# Designing a minibinder against a Fibrobacter major paralogous domain protein

The target is a major paralogous domain-containing protein from an unclassified Fibrobacter, and the sequence used may be just one of its domains.

Target sequence: MKWLLCALLCATMFVACGDSDSEFISRPDGKISSSSVSPESSSREFGPCKTETEDNCEYGTVTDRGGKIYKTVKIGNLWWMAENLSNDVGLCFNDSAEYCAKYGALYTWASAKFDCPTDWRLPTKSEFENLIEMVGGDSVAITVLRSSTGWKDGENGTDAYGFSALPAGMRNVKRYHNVDTEYFSDNLTCFWSSTEFDDYYQNQAYFFYLDKGHAFVSEEYKPFYLSVRCVNDKI

Starting binder, 84 residues: DEDDYEEELEDILDDSDDDDDDEEALERLKDLAEEVASNPTMTLSAFRRFIAQMLDEALYHGMGNDEYDQLLDFLEEVYEEFEQ

The predicted pose of the binder on its target:
């Protein structure tokens, strides 16, 4: 009984339709404040670093224990992997090495929890929320966090921060035998956070959803397969 | 070998479903994780897959919240020791 309900949560995740009820903490007076501080005024270290003609992002690398080298990028006060984790613990969609080469591997939450390179970790819920807010909010994040290539119909992002999100998709749980929906899409990407969703069943964790029209943090069933981007807060 | 460990994992959790005794299952799972970690042929990659599988299976079988959290904390400790 519980497992059938969990299998249906994936469809509700894509709609995010309830967030038009997002908190209406509008300014009571309705006046437009011209005194809003731009990201550049607040912190010179946290603005966009990449345009179509210049790339001034601060890059690095991290090596996993298997010897695979991943590009990293500094965004705000954190170093982020700029590629999806892709080791032999993860799942390649349809057992396809081509999928893993293109998009990286997909991980259950439990796998993701243990699979970051040494001294790296999953981002928290708050760290994904801070990423969205720092780049200018969800309506800006949909453009600046996505790769400038690889999205369907050429509807790419600008990759203005070097995060380079690819449409790696996600995958449902196969284990329930009555719902075996593999979902691979060139339209969306999802990333695990380390933060568990505190509910009665303890069977969900927070994740970051990103596509051409939506950027948000929500909860998902831990056995679902999502992408992993690890972070490091000490360089 | 990995097939034997996976069979024992399944047995522990199947027994727990029958007995509804998550505390006993937790202790058996901890013992299994230590046994697997002490196997000199176990690679880091295989151990990561096994402990992730253990957590995913415990969740699938509806392990109680307190026992699941204790299992998670325990596996983090074993993993840190194994990685060294």
């Amino acid at each position: 009984m519980k497992w059938l309900l969990c299998a249906l949560l994936c469809a509700t995740m894509f709609v995010a339709c309830g967030d038009s009820d997002s908190e209406f903490i509008s300014r009571p007076d309705g006046k437009i404040s011209s005194s809003s501080v731009s990201p550049e005024s607040s912190s010179r270290e946290f603005g966009p670093c990449k345009t179509e003609t210049e790339d001034n992002c601060e890059y690095g690398t991290v090596t996993d224990r298997g010897g695979k080298i991943y590009k990293t990028v500094k965004i705000g006060n954190l170093w982020w992997m700029a590629e999806n984790l892709s080791n032999d613990v993860g799942l390649c969609f349809n057992d396809s090495a081509e999928y893993c080469a293109k998009y990286g591997a997909l991980y259950t939450w439990a796998s993701a929890k243990f699979d970051c390179p040494t001294d790296w970790r999953l981002p928290t819920k708050s760290e994904f929320e801070n990423l969205i807010e720092m780049v200018g909010g969800d309506s800006v994040a949909i453009t600046v966090l996505r790769s400038s290539t690889g999205w369907k119909d050429g509807e790419n992002g600008t990759d203005a921060y070097g995060f380079s999100a690819l449409p790696a998709g996600m995958r449902n749980v196969k284990r329930y035998h009555n719902v075996d929906t593999e979902y691979f899409s060139d339209n969306l990407t999802c990333f695990w956070s380390s933060t568990e969703f505190d509910d009665y069943y303890q069977n969900q964790a927070y994740f970051f959803y990103l596509d051409k029209g939506h950027a948000f943090v929500s909860e998902e069933y831990k056995p679902f397969y999502l992408s992993v981007r690890c972070v490091n807060d000490k360089i | 070998d990995e097939d034997d460990y996976e069979e024992e994992l399944e047995d522990i959790l199947d027994d727990s479903d029958d007995d509804d005794d998550d505390e006993e299952a937790l202790e058996r799972l901890k013992d299994l994780a230590e046994e697997v970690a002490s196997n000199p042929t176990m690679t880091l990659s295989a151990f990561r897959r096994f402990i992730a599988q253990m957590l995913d299976e415990a969740l699938y079988h509806g392990m109680g919240n307190d026992e699941y959290d204790q299992l998670l904390d325990f596996l983090e400790e074993v993993y840190e020791e194994f990685e060294q």

The site centers on a helical stretch of the target that includes Trp109, Ala110, Lys113 and Phe114. Around it, loops supply Arg65, Asp88, Thr108, Glu196, Gln202 and Lys222. The binder meets this surface with its third and fourth helices, and all mutations are in the binder. Every structure and binding effect described here is computed, not measured.

## Facing the target's Lys222 and Glu196

The L59D variant comes out far behind the starting design in the prediction. Binder Leu59, on helix 3, rests against the target's Asn203, Lys222 and Pro223, whereas with aspartate no reliable complex is modelled. Despite the nearby lysine, this spot seems to need nonpolar contact more than a negative charge.

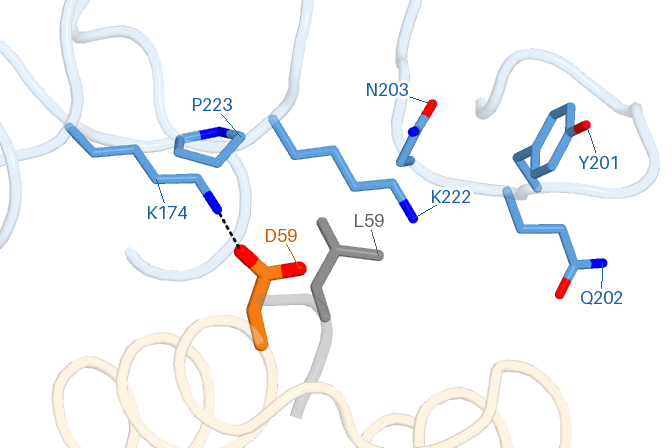
L59D near target Asn203, Lys222 and Pro223, with the old side chain in gray, the new one in orange and target residues in blue. Here and below, any dashes link polar atoms that lie close in one sampled model; the text goes by what most predictions agree on, which may be fewer bonds.

D69F also falls far behind. On helix 4, binder Asp69 sits close to the like-charged target Glu196, and phenylalanine replaces that pairing with packing against Glu196 and Gln202. Elsewhere, however, the binder loses its hydrogen bond from Ser45 to target Asp88 and its salt bridge from Glu57 to target Arg175. Those losses may outweigh the local relief.

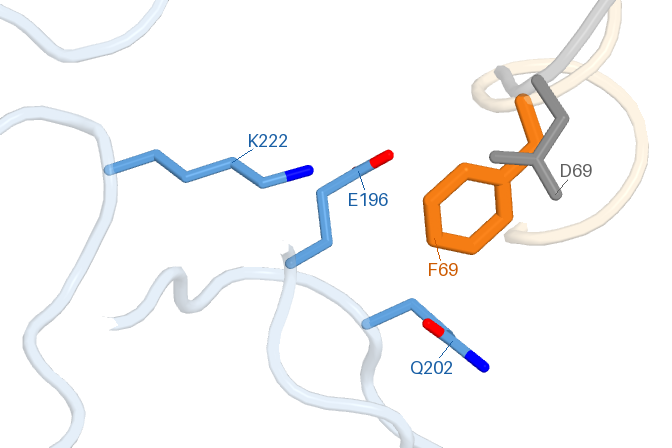
D69F beside target Glu196, Gln202 and Lys222.

With L44Q/E57K/L59F, the prediction puts the design behind. Binder Gln44 hydrogen-bonds to target Arg65, where leucine only packed, but Lys57 gives up the salt bridge to target Arg175 and finds no lasting partner. Binder Phe59 keeps the target's Asn203 and Pro223, loses Lys222 and adds a backbone hydrogen bond to Arg175. Charge reversal and extra bulk are both plausible costs, and this variant cannot separate them.

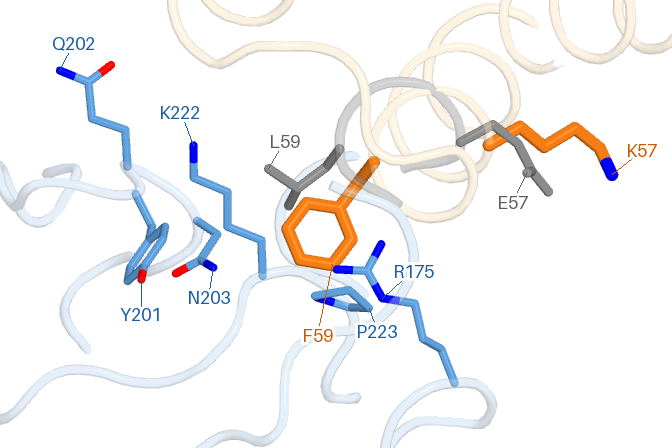
L59F and E57K with target Arg175, Asn203, Lys222 and Pro223.

## Around the target's Phe114 and Asp88

Y79T comes out about level. Binder Tyr79, on helix 4, lies against target Phe114 and hydrogen-bonds to its backbone. Threonine keeps only the packing, while binder Arg48 picks up a hydrogen bond to that backbone, which may compensate. The starting design remains the best design so far.

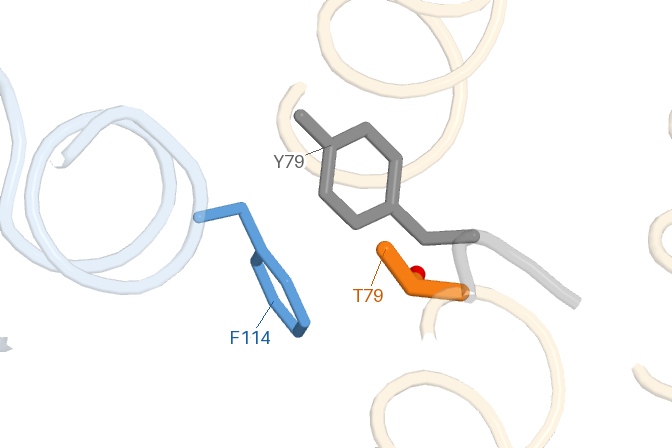
Y79T next to target Phe114.

S45H likewise makes little difference to the prediction and is not kept. Serine and histidine at this helix 3 position both hydrogen-bond to target Asp88, so there appears to be room for donors of quite different size.

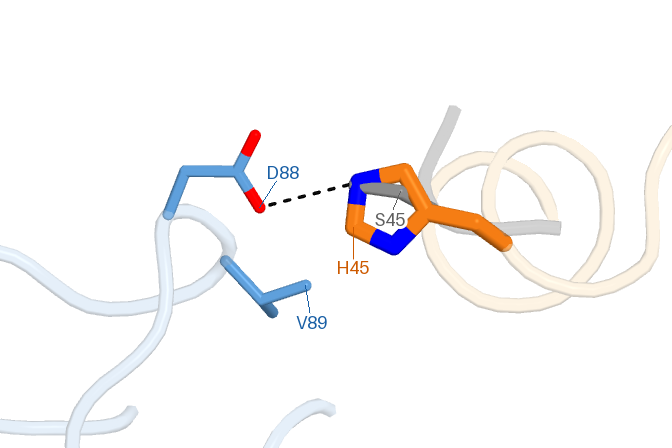
S45H with target Asp88 and Val89.

## Between the target's Thr108 and Pro223

D56S leaves the design far behind. Binder Asp56, on helix 3, fits against target Thr108 and hydrogen-bonds to it, and the serine variant has no dependable placement on the target. Serine can form hydrogen bonds too, but it probably lacks the reach or the carboxylate needed here.

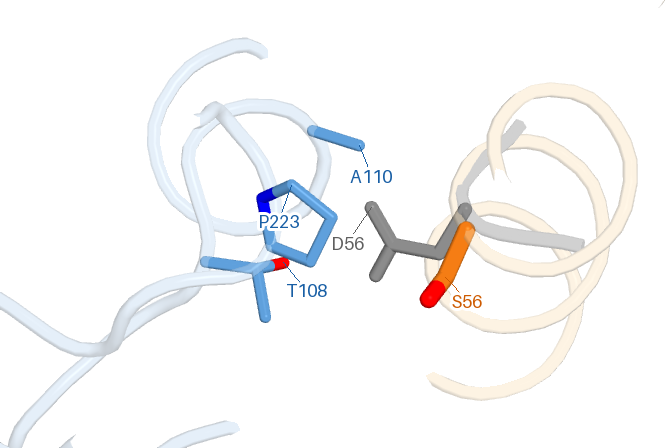
D56S laid onto the earlier design's pose, near target Thr108, Ala110 and Pro223.

L59V comes out far ahead in the prediction and becomes the best design so far. Valine keeps leucine's contacts with target Asn203 and Pro223 and touches Tyr221 instead of Lys222. Binder Asn65 also gains a hydrogen bond to the backbone of target Asp199 and packs against Tyr200. A smaller side chain that is still nonpolar may let this end of the binder settle more snugly. The variants that follow carry Val59.

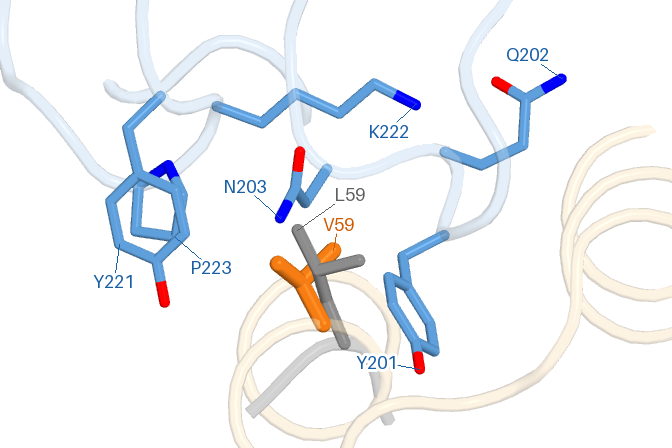
L59V among target Asn203, Tyr221, Lys222 and Pro223.

## Helix 4 against the target's Lys113 and Tyr200

E76K lands far behind the Val59 design. Binder Glu76 forms a salt bridge with target Lys113 and leans on Phe114, and lysine retains only the Phe114 contact. The binder shifts, and its Arg49 loses the salt bridge to target Asp88. In this background, trading an attractive charge pair for two positive side chains seems to unsettle the wider interface.

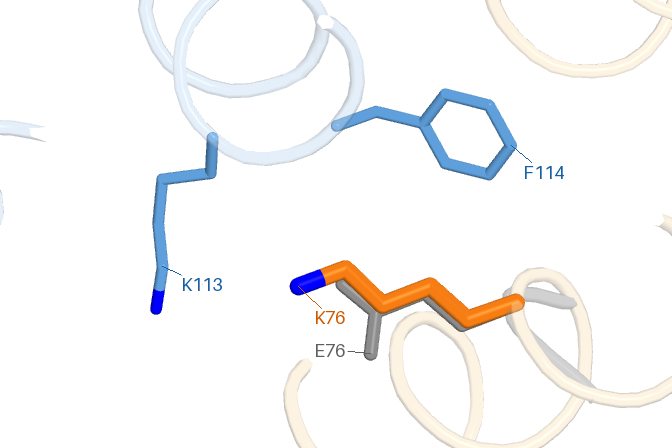
E76K by target Lys113 and Phe114, with the old binder laid onto the new pose.

For N65S, the prediction is essentially a tie. Binder Asn65 hydrogen-bonds to the target backbone at Asp199, Tyr200 and Gln202, while serine keeps the Tyr200 bond and rests against Gln202. The fuller network apparently adds little, and Asn65 stays.

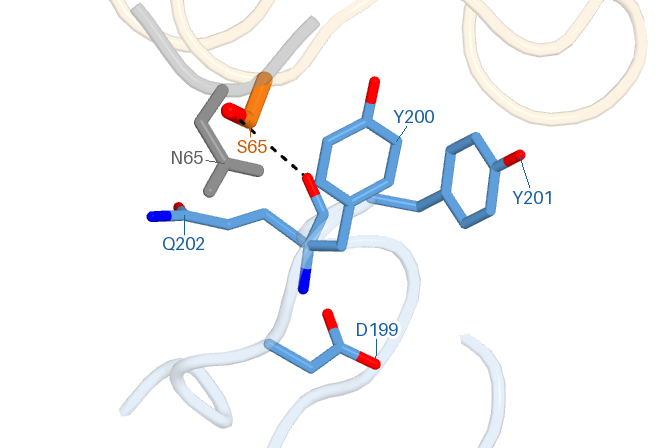
N65S alongside target Asp199, Tyr200, Tyr201 and Gln202.

## Helix 3 across the site

L55E drops the design far behind. Binder Leu55 covers the target's Ala110 and Phe114, and with glutamate the model cannot place the binder with any certainty. The likely cost is burying a charge against a nonpolar patch that offers it no partner.

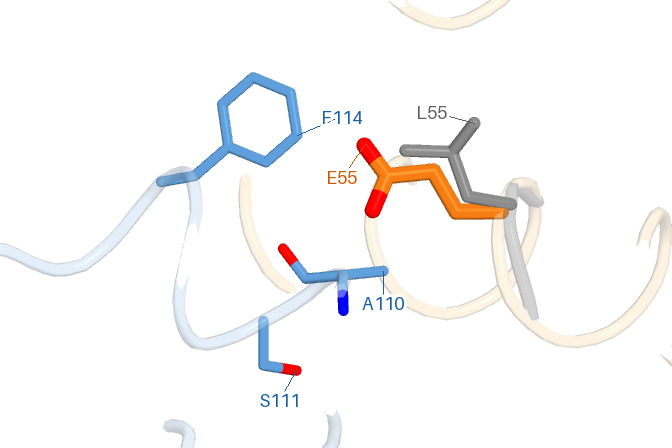
L55E laid onto the earlier design's pose, facing target Ala110, Ser111 and Phe114.

R49L/A52L/D56S also comes out far behind. In the best design so far, binder Arg49 pairs with target Asp88 and touches Val89, Ala52 sits against target Ala110 and Ser111, and Asp56 bonds to target Thr108. The variant yields no trustworthy complex. Leucine cannot make the salt bridge and may crowd position 52, but D56S is already very costly alone, so neither leucine can be judged.

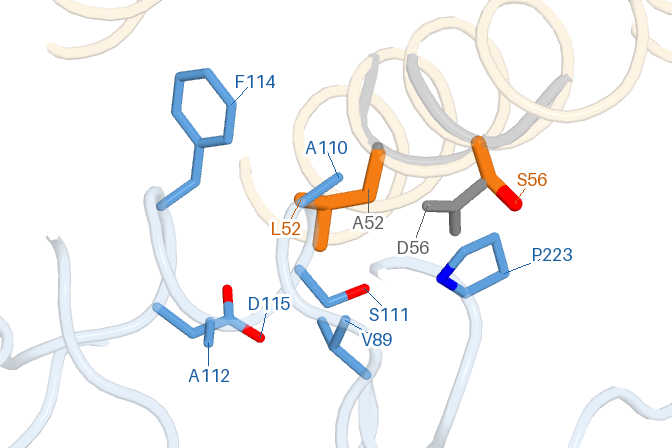
A52L and D56S laid onto the earlier design's pose, with target Val89, Ala110, Ser111, Phe114 and Pro223.

The prediction places D56A far behind as well. Alanine cannot make the side-chain hydrogen bond to target Thr108, and no clear binding mode remains. Since alanine suits helices well, the loss more likely reflects a missing interaction than a weakened helix.

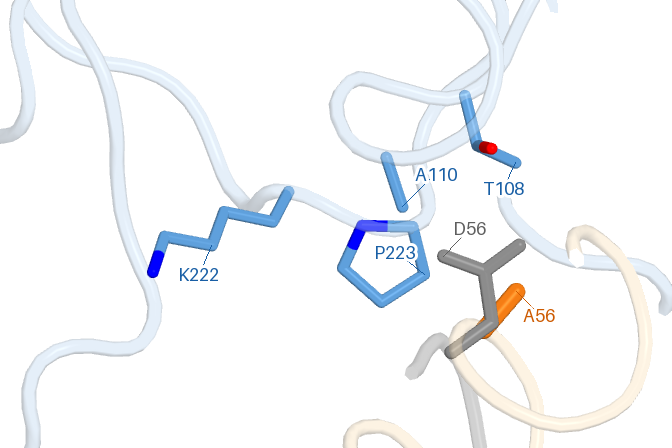
D56A near target Thr108, Ala110, Lys222 and Pro223.

D56Q/L72K/E83T trails by a wide margin. It alters the aspartate facing target Thr108, puts a charge where binder Leu72 meets target Trp109 and Phe114, and removes the salt bridge from binder Glu83 to target Arg65. No reliable complex emerges, and the loss cannot be assigned to any one mutation.

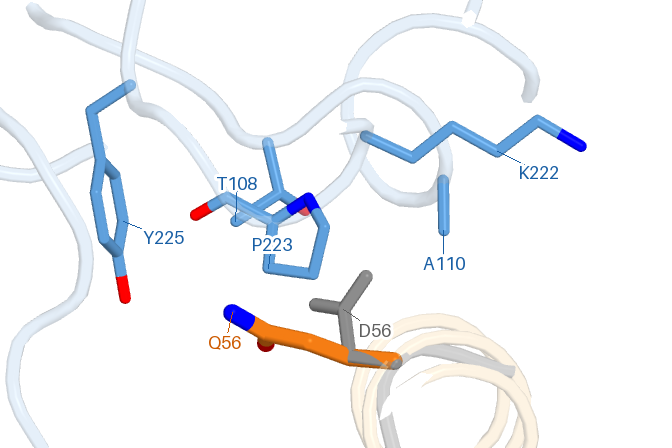
D56Q laid onto the earlier design's pose, beside target Thr108, Ala110, Pro223 and Tyr225.

V59W comes out far behind. Binder Val59 nestles against target Asn203, Tyr221 and Pro223, whereas tryptophan leaves the binder's position uncertain. Read with the aspartate, phenylalanine and leucine results, this suggests that the space favors a side chain both compact and nonpolar.

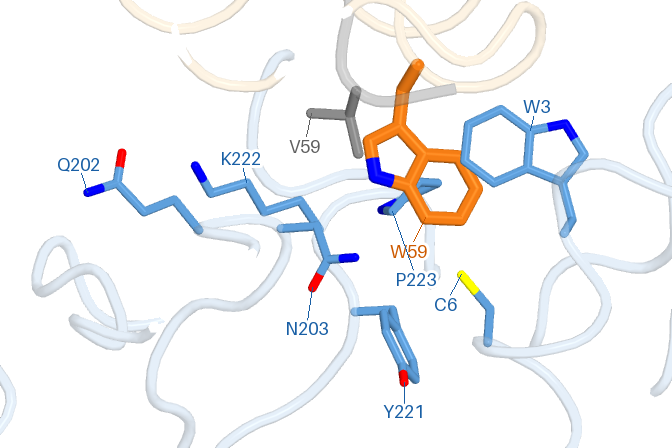
V59W with target Gln202, Asn203, Tyr221, Lys222 and Pro223.

## Both helices, from the target's Asp88 to Glu196

R49K/Y68F/E76K comes out ahead in the prediction and takes over as the best design so far. Binder Lys49 preserves arginine's salt bridge to target Asp88. Binder Phe68 stays on target Trp109 but touches Ala110 where tyrosine touched Lys222. Binder Lys76 still contacts target Phe114 and replaces the salt bridge to Lys113 with a hydrogen bond to that residue's backbone.

The pose shifts too: binder Asn65 now hydrogen-bonds to target Glu196, and binder Arg48 loses its salt bridge to target Asp115 and pairs with Asp88. E76K alone is far behind, so its effect appears to depend on the accompanying mutations. One difference is that position 49 keeps its link to Asp88 here, but no single mutation can be credited. All three are carried forward.

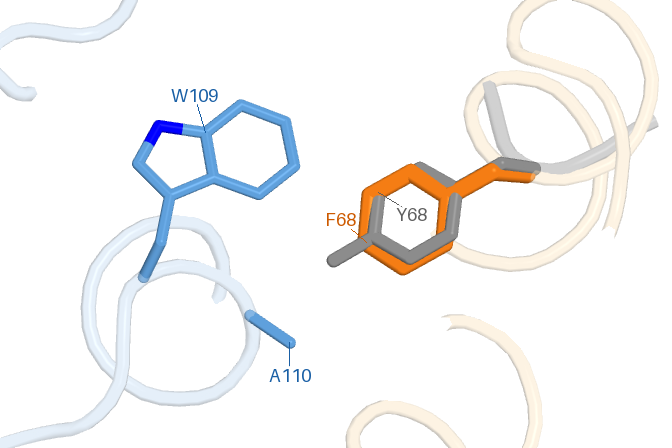
Y68F against target Trp109 and Ala110, with the old binder laid onto the new pose.

Against this new design, D56Q/V59K/L72W falls far behind. Binder Asp56 had been bonded to target Thr108, Val59 lay against target Lys222, and Leu72 against target Lys113 and Phe114. The variant has no convincing pose. Lys59 would bring like charges together and Trp72 adds considerable bulk, so losing the aspartate is only one possible cause.

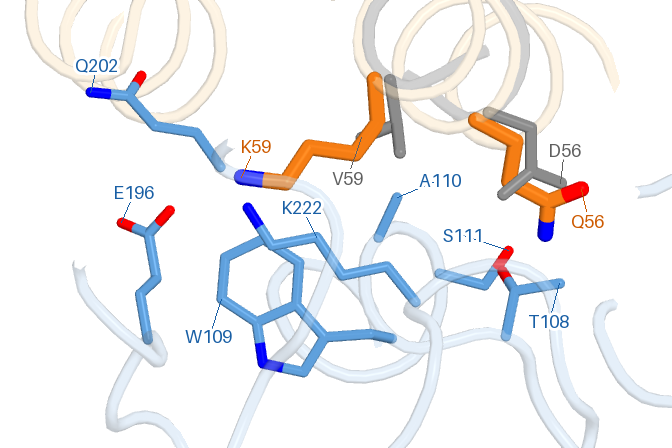
D56Q and V59K laid onto the earlier design's pose, with target Thr108, Trp109, Ala110 and Lys222.

R48Q/N65Q/D69R ends up far behind too. Binder Arg48 had paired with target Asp88 while touching Arg65 and Phe114, and binder Asn65 had hydrogen-bonded to target Glu196 and Gln202. Arginine at 69 could in principle attract Glu196, yet the model finds no dependable complex. Any such benefit may be outweighed by losing the charge at 48 or lengthening the side chain at 65.

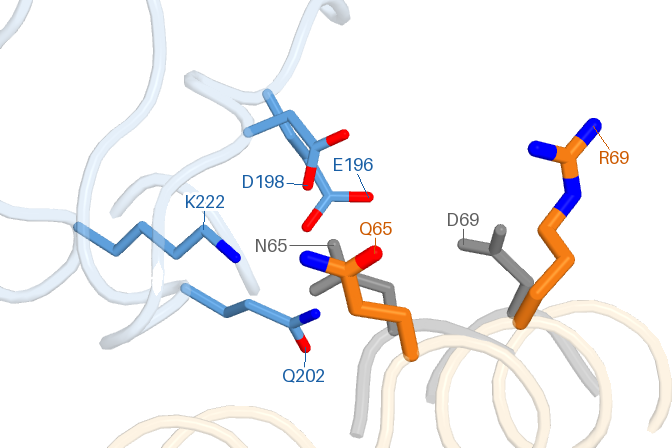
N65Q and D69R laid onto the earlier design's pose, near target Glu196, Asp198, Gln202 and Lys222.

## The whole interface

The best design overall carries R49K/L59V/Y68F/E76K. It comes out far ahead of the start in the prediction, and its interface is modelled with confidence.

Final binder: DEDDYEEELEDILDDSDDDDDDEEALERLKDLAEEVASNPTMTLSAFRKFIAQMLDEAVYHGMGNDEFDQLLDFLKEVYEEFEQ

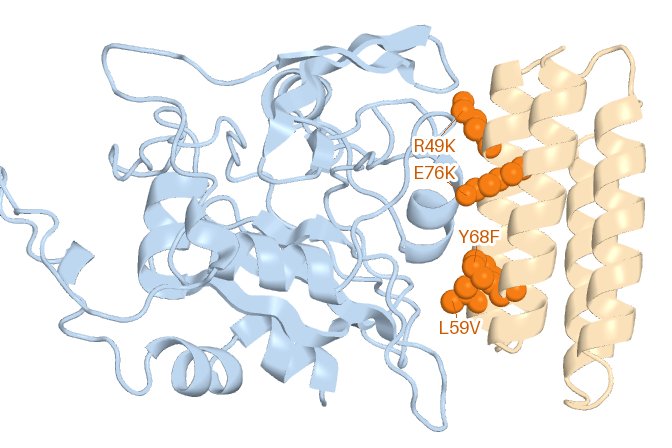
The final complex, with the target in pale blue, the binder in pale orange and the side chains that differ from the start as orange spheres.

The predictions favor nonpolar coverage of the target's Trp109, Ala110 and Phe114, supplied by binder Ile51, Leu55, Phe68 and Leu72. Only Leu55 is tested alone, and a charge there is strongly disfavored. Beside this patch, they favor aspartate at binder position 56, hydrogen-bonded to target Thr108, with neither serine nor alanine able to stand in. Position 59 does best with compact, nonpolar valine, so large rings and charges are best avoided.

At the edges, the best predicted design directs positive side chains at binder positions 48 and 49 toward target Asp88. Positions 45, 65 and 79 look more forgiving, accepting histidine, serine and threonine respectively in the backgrounds tried. Binder Asp69 remains close to target Glu196, but neither variant that replaces it is favored, so that apparent clash is no easy gain. At position 76, the predictions support lysine together with Lys49 and Phe68, and argue against giving up the salt bridge to target Lys113 as an isolated change.